Scientist: The starting design is a 71-residue minibinder against the ribonuclease P protein component from Candidatus Komeilibacteria.

Target: MLPRDHRLRGDQQFKKLARYGRSFFGSAVHLKMVQSGQQQTRFAFVVSTKISKRAVVRNTIRRRMREIIRKELPQLKSGFDVLLIARPKAATLEYWELQGQIVELLNKARLFSS

Starting binder: DDEDEPPAIDVSIEFEGKTYLARAYIFKADPAAGSYAAIIDPIDSFDDLSEEERRRVMGPAAIRAVAEYSQ

Backbone model:
């Protein structure tokens, strides 16, 4: 589970992300990000019923995405709001495949500190 | 712990005679005013569009999706 300081919440934050955010697309995940002016980078995760009508499947995908981000947090830049949207292929990937896609998107978005 | 996911609706985007399917995720933008915003995720590949072209089509698609959702 992500620390509370890294959880993206707030209607104004999603408005800013929708209006000004940049998108990076992978086959299983869509990453959208915007500079926030806050100290900590914050994350939200979307797994729609369009991906699966089964809550167990959606909760598994969401939990995996959170864990992948939690493990990468020490290596990420501060000051961003980030949305990760699962795409249908995410339901068919193994954990390490999903991890590889998210890490690639973080790199394309230049969210790694190094 | 299950949280409510944003509503999602499918929208069609037309550009230069070609139709692209996309999914619009709906977020509250201003709860006091009852306004919404949408974030577009492609269903079809948009790779034949430039980044600028994608931005030009996705903005209006987001507006249409909000209008449809609010109906």
């Amino acid at each position: 589970m992500l620390p509370r300081d890294h959880r993206l919440r707030g209607d104004q934050q999603f408005k800013k992300l929708a209006r000004y955010g940049r998108s990076f697309f992978g086959s299983a995940v869509h990453l959208k990000m915007v500079q926030s002016g806050q100290q900590q980078t914050r994350f939200a995760f979307v797994v729609s019923t369009k991906i699966s009508k089964r809550a167990v499947v959606r909760n598994t995908i969401r939990r995996r995405m959170r864990e992948i981000i939690r493990k990468e947090l020490p290596q990420l830049k501060s000051g961003f709001d980030v949305l990760l949207i699962a795409r249908p292929k995410a339901a068919t990937l193994e954990y390490w495949e999903l991890q590889g896609q998210i890490v690639e998107l973080l790199n394309k978005a230049r969210l790694f500190s190094s | 712990d299950d949280e409510d996911e944003p509503p999602a609706i499918d929208v069609s985007i037309e550009f230069e005679g070609k139709t692209y399917l996309a999914r619009a995720y709906i977020f509250k933008a201003d709860p006091a005013a009852g306004s919404y915003a949408a974030i577009i995720d492609p269903i079809d590949s948009f790779d034949d569009l430039s980044e600028e072209e994608r931005r030009r089509v996705m903005g209006p698609a987001a507006i249409r999706a909000v209008a449809e959702y609010s109906q």

How does it sit?

Colleague: Its strands lie across the target's sheet and a neighboring helix. Binder Y25, F27 and I39 cover a largely nonpolar patch that includes target F14, L17, V46, L83 and I85. Binder E5 and D41 form salt bridges with target R62 and R87, respectively. Every structure and outcome here is a computational prediction, with no assay behind it.

Scientist: What happens with E5M/A8I/F27V/A29F?

Colleague: It scores far below the starting design, which remains the parent sequence. No reliable pose emerges, so only the old contacts offer clues. Methionine cannot keep binder E5's salt bridge to target R62, and valine has less reach than binder F27 toward target F14 and L83.

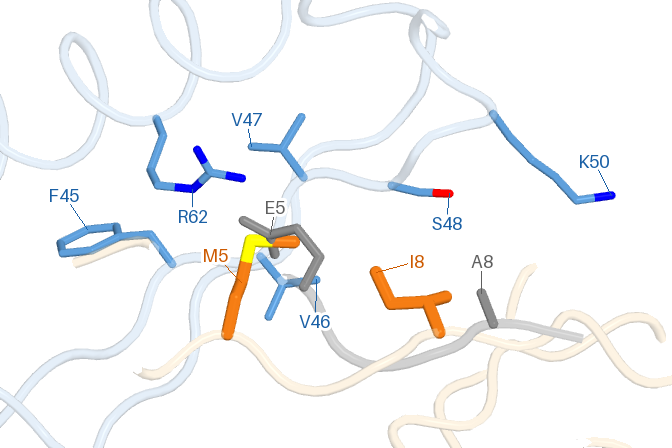
Binder mutations E5M and A8I near target V47, K50 and R62, with old side chains gray, new ones orange and target residues blue. Dashes in these pictures mark polar contacts in a single prediction; some don't hold up in repeat predictions, and the text doesn't count them.

Scientist: And E3W/A8Q/F27M/D41T?

Colleague: This candidate is predicted to weaken binding sharply. Binder W3 reaches target F14 and binder Q8 hydrogen-bonds to target S48, but binder M27 only grazes target F14 and L83. Binder T41 keeps the hydrogen bond to target H30 while lacking the charge to pair with target R87. The losses plausibly outweigh the gains.

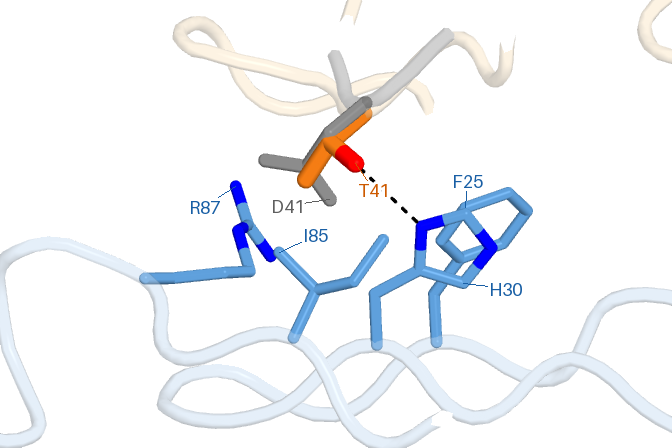
Binder mutation D41T with target F25, H30, I85 and R87.

Scientist: How does E3D/E5Y/D10E/P42A fare?

Colleague: It underperforms badly in silico, and its placement is uncertain. Binder E5's charge is gone, as is the ring of binder P42, which rests against target F25. That proline may also hold its backbone in position to hydrogen-bond with target R87.

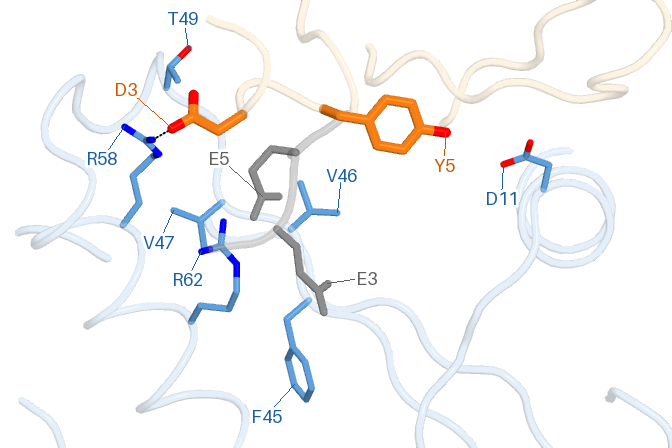
Binder mutations E5Y and E3D near target V47, R58 and R62.

Scientist: What about E5S/P6A/A8P/I40V?

Colleague: Predicted binding is greatly diminished, with no trustworthy pose. Binder P6 normally leans on target V46, and alanine offers less surface. Proline at binder position 8 removes a backbone hydrogen-bond donor and could distort the first strand.

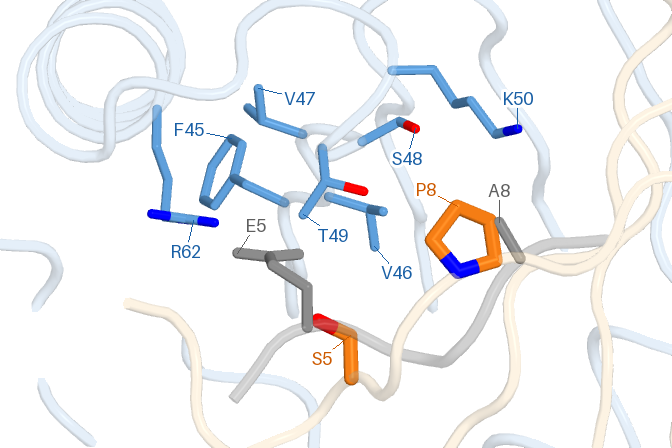
Binder mutations E5S and A8P near target V46, V47, K50 and R62.

Scientist: Then A8E/R23T/Y25F/P31S?

Colleague: That scores above the parent sequence and replaces it. Binder A8 simply touched target K50, whereas E8 forms a salt bridge with it and hydrogen-bonds to target S48 and T49, including the T49 backbone. Binder T23 hydrogen-bonds to that lysine, replacing an arginine that probably repelled it, and binder D10 now pairs with it too. Binder F25 keeps the tyrosine's contacts with target V46, S48 and I85, while binder S31 only brushes target D11. Better charge matching is a likely explanation, though no mutation is isolated.

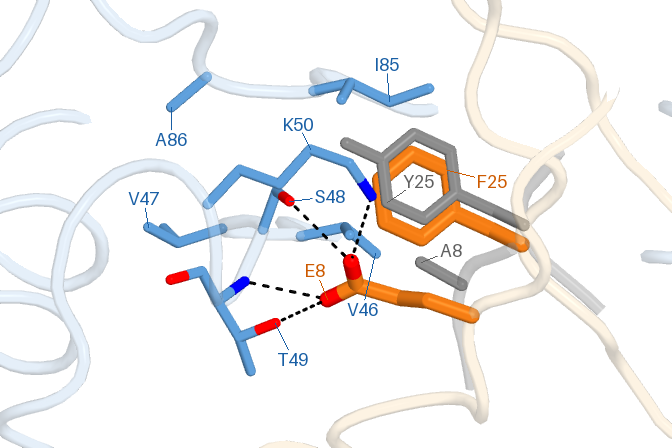
Binder mutations Y25F and A8E with target V46, S48, T49, K50 and I85.

Scientist: What does D2P/K28P/A37V/Y69F do?

Colleague: It is predicted to boost binding, so these mutations carry forward as well. Binder A37 hardly reached the target's helix, while the larger valine settles against target K15 and A18, which may fill a gap. Binder P28 has less contact with target D11 than the lysine did, and binder D30 now lies near that like charge. Binder positions 2 and 69 make no lasting contact, so any contribution from them is unexplained.

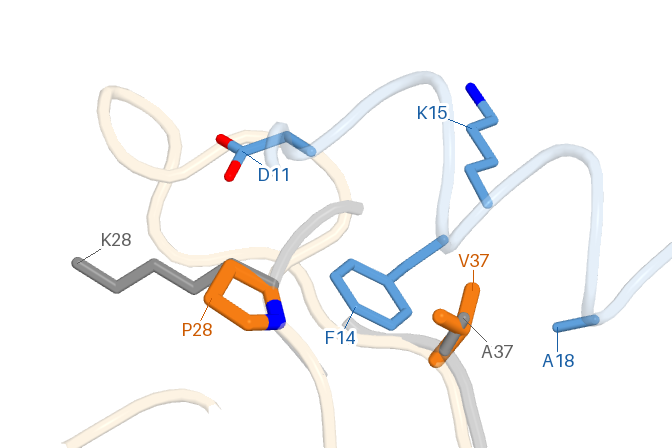
Binder mutations A37V and K28P with target D11, F14, K15 and A18.

Scientist: Suppose we take E8R/D10N/I39L/E51S.

Colleague: It falls far below the parent sequence in score and has no dependable pose. The mutations remove the acids at binder 8 and 10, which pair with target K50, and at binder 51, which pairs with target R22. Arginine could also repel that lysine. Whether leucine can replace binder I39 against target L17, A18, K32 and L83 cannot be separated from those changes.

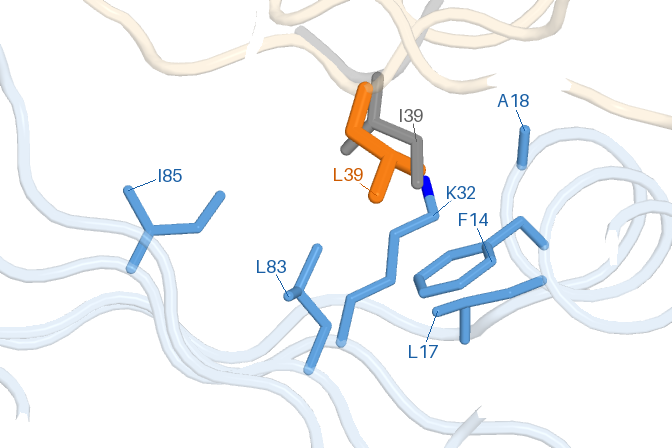
Binder mutation I39L with target L17, A18, K32 and L83.

Scientist: And E3T/D4A/E5N/D44T?

Colleague: This one outperforms the parent sequence in silico and takes its place. Binder E3, D4 and E5 give up salt bridges to target R9, R66 and R58, respectively. Instead, binder T3 rests against target F14, while binder N5 and the backbone of binder A4 hydrogen-bond to target R62. Binder T44 stays clear of the target, and binder D30 no longer crowds target D11. Exposed salt bridges on a flexible tail may be worth less than this new fit.

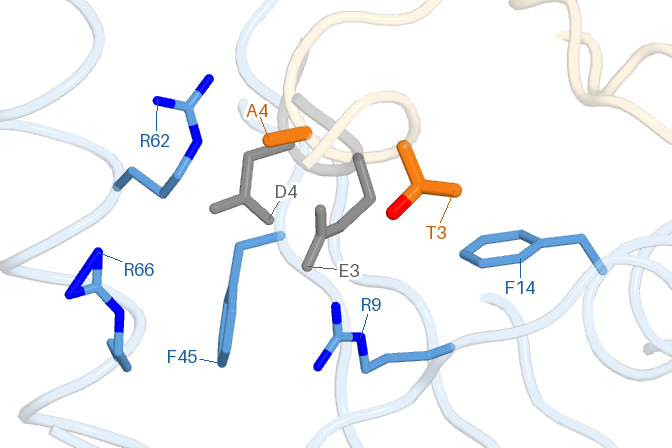
Binder mutations D4A and E3T with target R9, F14, R62 and R66.

Scientist: What if we restore some starting residues, with T3E/T23R/F25Y/V37A?

Colleague: That is predicted to weaken binding. Binder R23 puts a positive charge beside target K50, and binder E8 loses its salt bridge there. Binder A37 scarcely reaches target A18, and binder E3 trades target F14 for a salt bridge with target R66. Binder Y25 touches the same residues as the phenylalanine, so repulsion and looser packing are the more visible suspects.

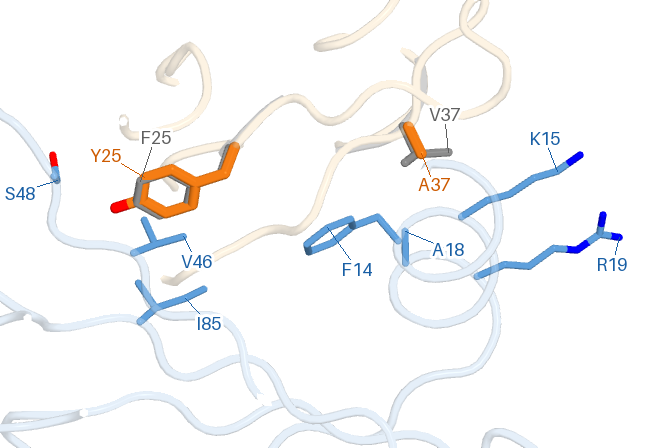
Binder mutations F25Y and V37A with target K15, A18, V46, S48 and I85.

Scientist: How about A4D/N5D/E8A/S31P?

Colleague: It scores below the parent sequence. Binder D4 and D5 gain salt bridges to target R66 and R58, but binder A8 cannot maintain the glutamate's bonds to target S48, T49 and K50. Binder P31 also loses the hydrogen bonds that serine makes to target D11 in the parent sequence. Extra charge on the tail apparently fails to compensate.

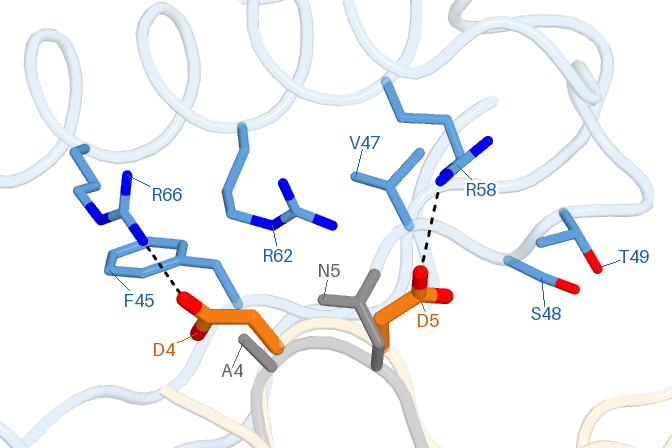
Binder mutations A4D and N5D with target R58, R62 and R66.

Scientist: What comes of E8H/F25H/P42Q/R54L?

Colleague: A large drop in predicted binding, and no settled pose. Histidine lacks binder E8's negative charge for target K50, and is more polar than binder F25, which lies on target V46 and I85. The proline that meets target F25 is also gone. Any of these could contribute.

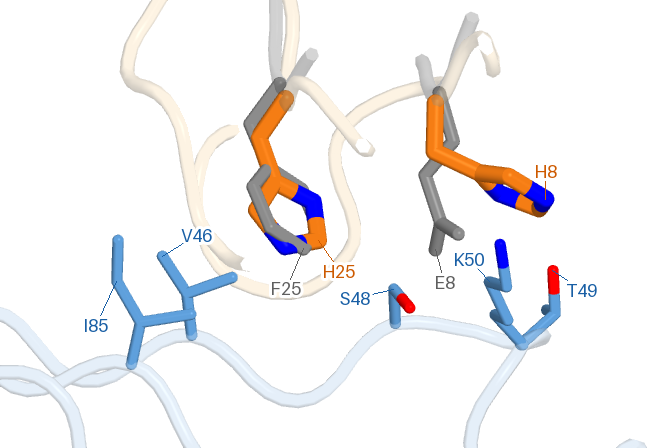
Binder mutations E8H and F25H with target V46, S48, K50 and I85.

Scientist: And E8Q/F25M/F27Y/D41E?

Colleague: In silico, it underperforms by a wide margin. Binder Q8 hydrogen-bonds to target T49 and the V47 backbone, but has no charge for target K50, which also loses its bond to binder T23. Binder E41 stays acidic yet forfeits the salt bridge to target R87, suggesting that length matters. Binder M25 loses touch with target S48, while binder Y27 still meets target F14.

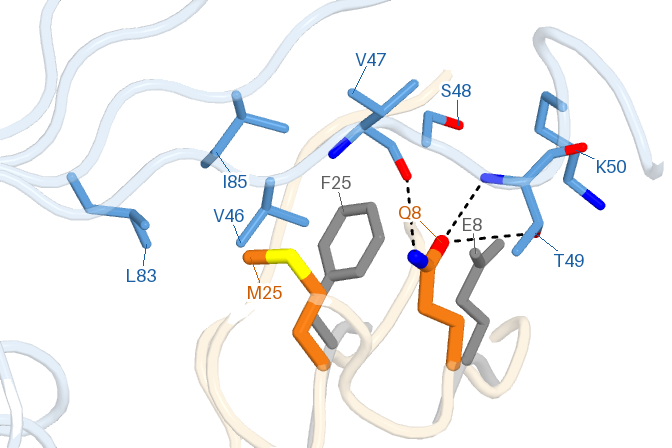
Binder mutations E8Q and F25M with target V46, V47, T49, K50 and I85.

Scientist: Where does P6K/F27L/I39M/R54S land?

Colleague: It scores far below the parent sequence. Binder K6 abandons target V46, and the tail rearranges: binder A4 and N5 release target R62, while binder D1 pairs with target R62 and R66. Binder T23 also lets go of target K50. Binder L27 and M39 retain their predecessors' partners, so losing the rigid proline is a plausible cause, though altered packing may matter too.

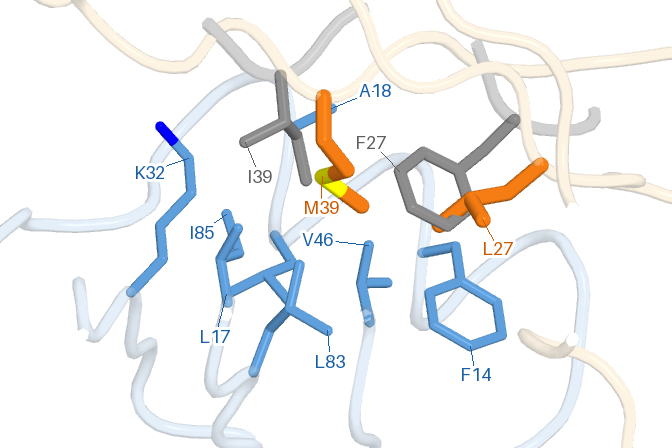
Binder mutations I39M and F27L with target F14, L17, A18, K32 and L83.

Scientist: What about N5D/E8Q/D30L/P42S?

Colleague: It is predicted to diminish binding substantially and finds no convincing position on the target. Binder E8's charge and binder P42's ring disappear together, presumably loosening the hold at both target K50 and target F25. Aspartate also lacks the amide of binder N5, which bonds to target R62.

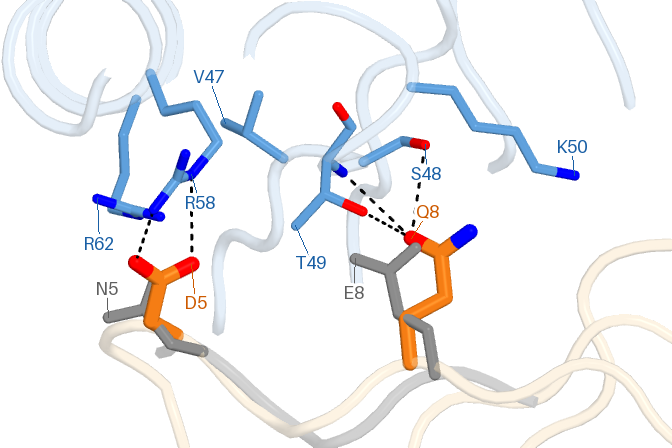
Binder mutations E8Q and N5D with target T49, K50, R58 and R62.

Scientist: And D10M/F27A/A29S/I39V?

Colleague: Again the score is far below the parent sequence's, with the pose unresolved. Shrinking binder F27 and I39 probably leaves gaps beside target F14, L17 and L83, and methionine cannot reproduce binder D10's salt bridge to target K50.

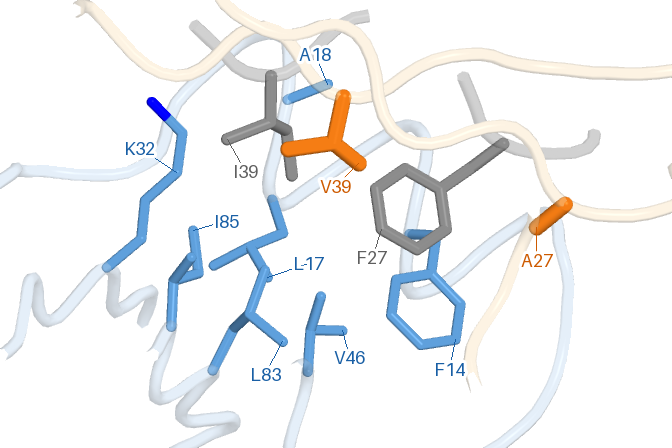
Binder mutations I39V and F27A with target F14, L17, A18 and L83.

Scientist: How does E8V/D30A/I39T/P42A compare?

Colleague: It is predicted to weaken binding severely, and no pose can be trusted. Valine cannot supply binder E8's side-chain bonds to target S48, T49 and K50. Threonine puts a hydroxyl where binder I39 meets mostly nonpolar surface, and alanine offers target F25 less than binder P42 does.

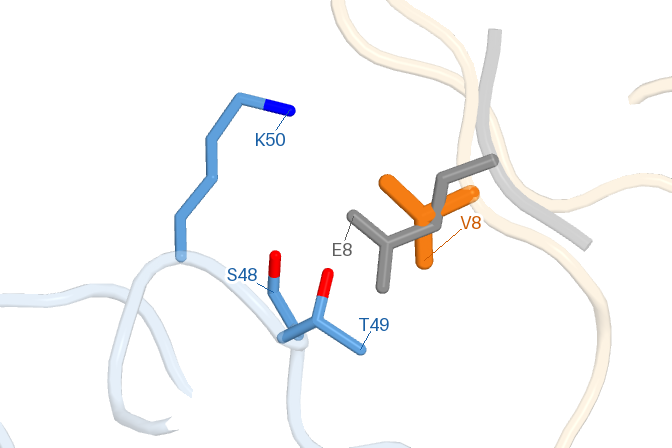
Binder mutation E8V, laid onto the parent sequence's pose, with target S48, T49 and K50.

Scientist: What happens with T3P/A4D/F25Y/A61G?

Colleague: The candidate underperforms the parent sequence in silico. Binder P3 leaves target F14, binder D4 loses the backbone hydrogen bond to target R62, and binder Y25 no longer contacts target S48. Binder G61 is off the interface, though glycine could loosen its helix. A new contact between binder P60 and target R19 seems not to offset these changes.

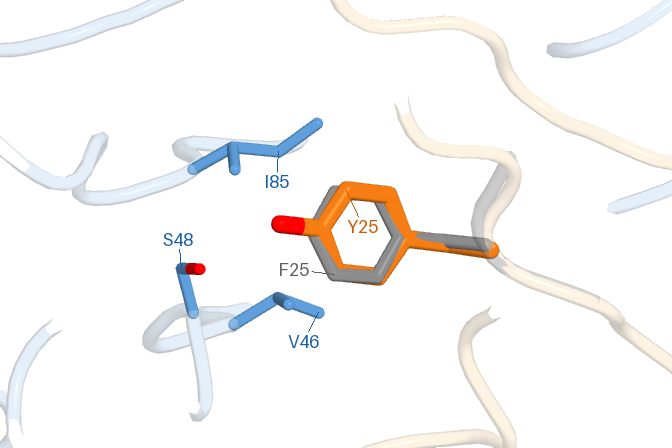
Binder mutation F25Y with target V46, S48 and I85.

Scientist: Which design comes out best overall?

Colleague: The one combining A8E/R23T/Y25F/P31S, D2P/K28P/A37V/Y69F and E3T/D4A/E5N/D44T. It scores far above the starting design, and its interface is predicted with confidence.

Final binder: DPTANPPEIDVSIEFEGKTYLATAFIFPADSAAGSYVAIIDPITSFDDLSEEERRRVMGPAAIRAVAEFSQ

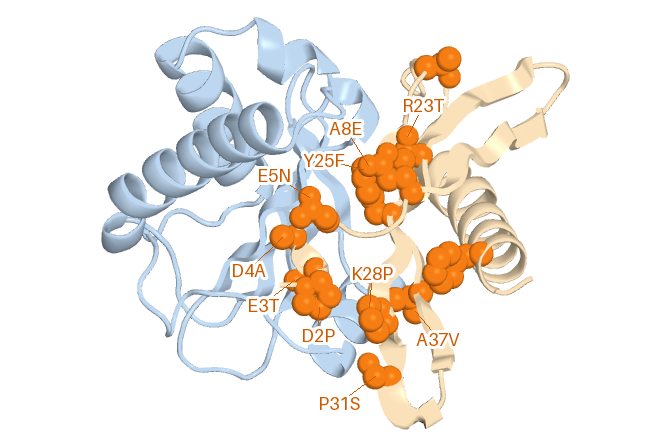
The final complex, with the target pale blue, the binder pale orange and side chains that differ from the start as orange spheres.

Scientist: So what does this target want from a binder?

Colleague: The predictions favor a nonpolar center with well-placed polar groups around it, although the mutations come in groups and individual roles remain inferences. Binder F25 and F27 provide aromatic rings for target V46, I85 and F14. Branched binder V37 and I39 fit along the target helix around A18, and binder prolines 6 and 42 rest against target V46 and F25, respectively.

Around target K50, the preference is for acids at binder 8 and 10 and a small hydrogen-bonding residue at 23, with glutamate at 8 also reaching target S48 and T49. Binder D41 supplies a short acid for target H30 and R87, binder E51 pairs with target R22, and binder S31 bonds to target D11. On the tail, neutral binder T3, A4 and N5 suit target F14 and R62.

The predictions argue against placing positive charge beside target K50, removing binder E8's charge, shrinking the nonpolar center or replacing binder P6 or P42. They also give no reason to add acids to the tail simply because target arginines are nearby.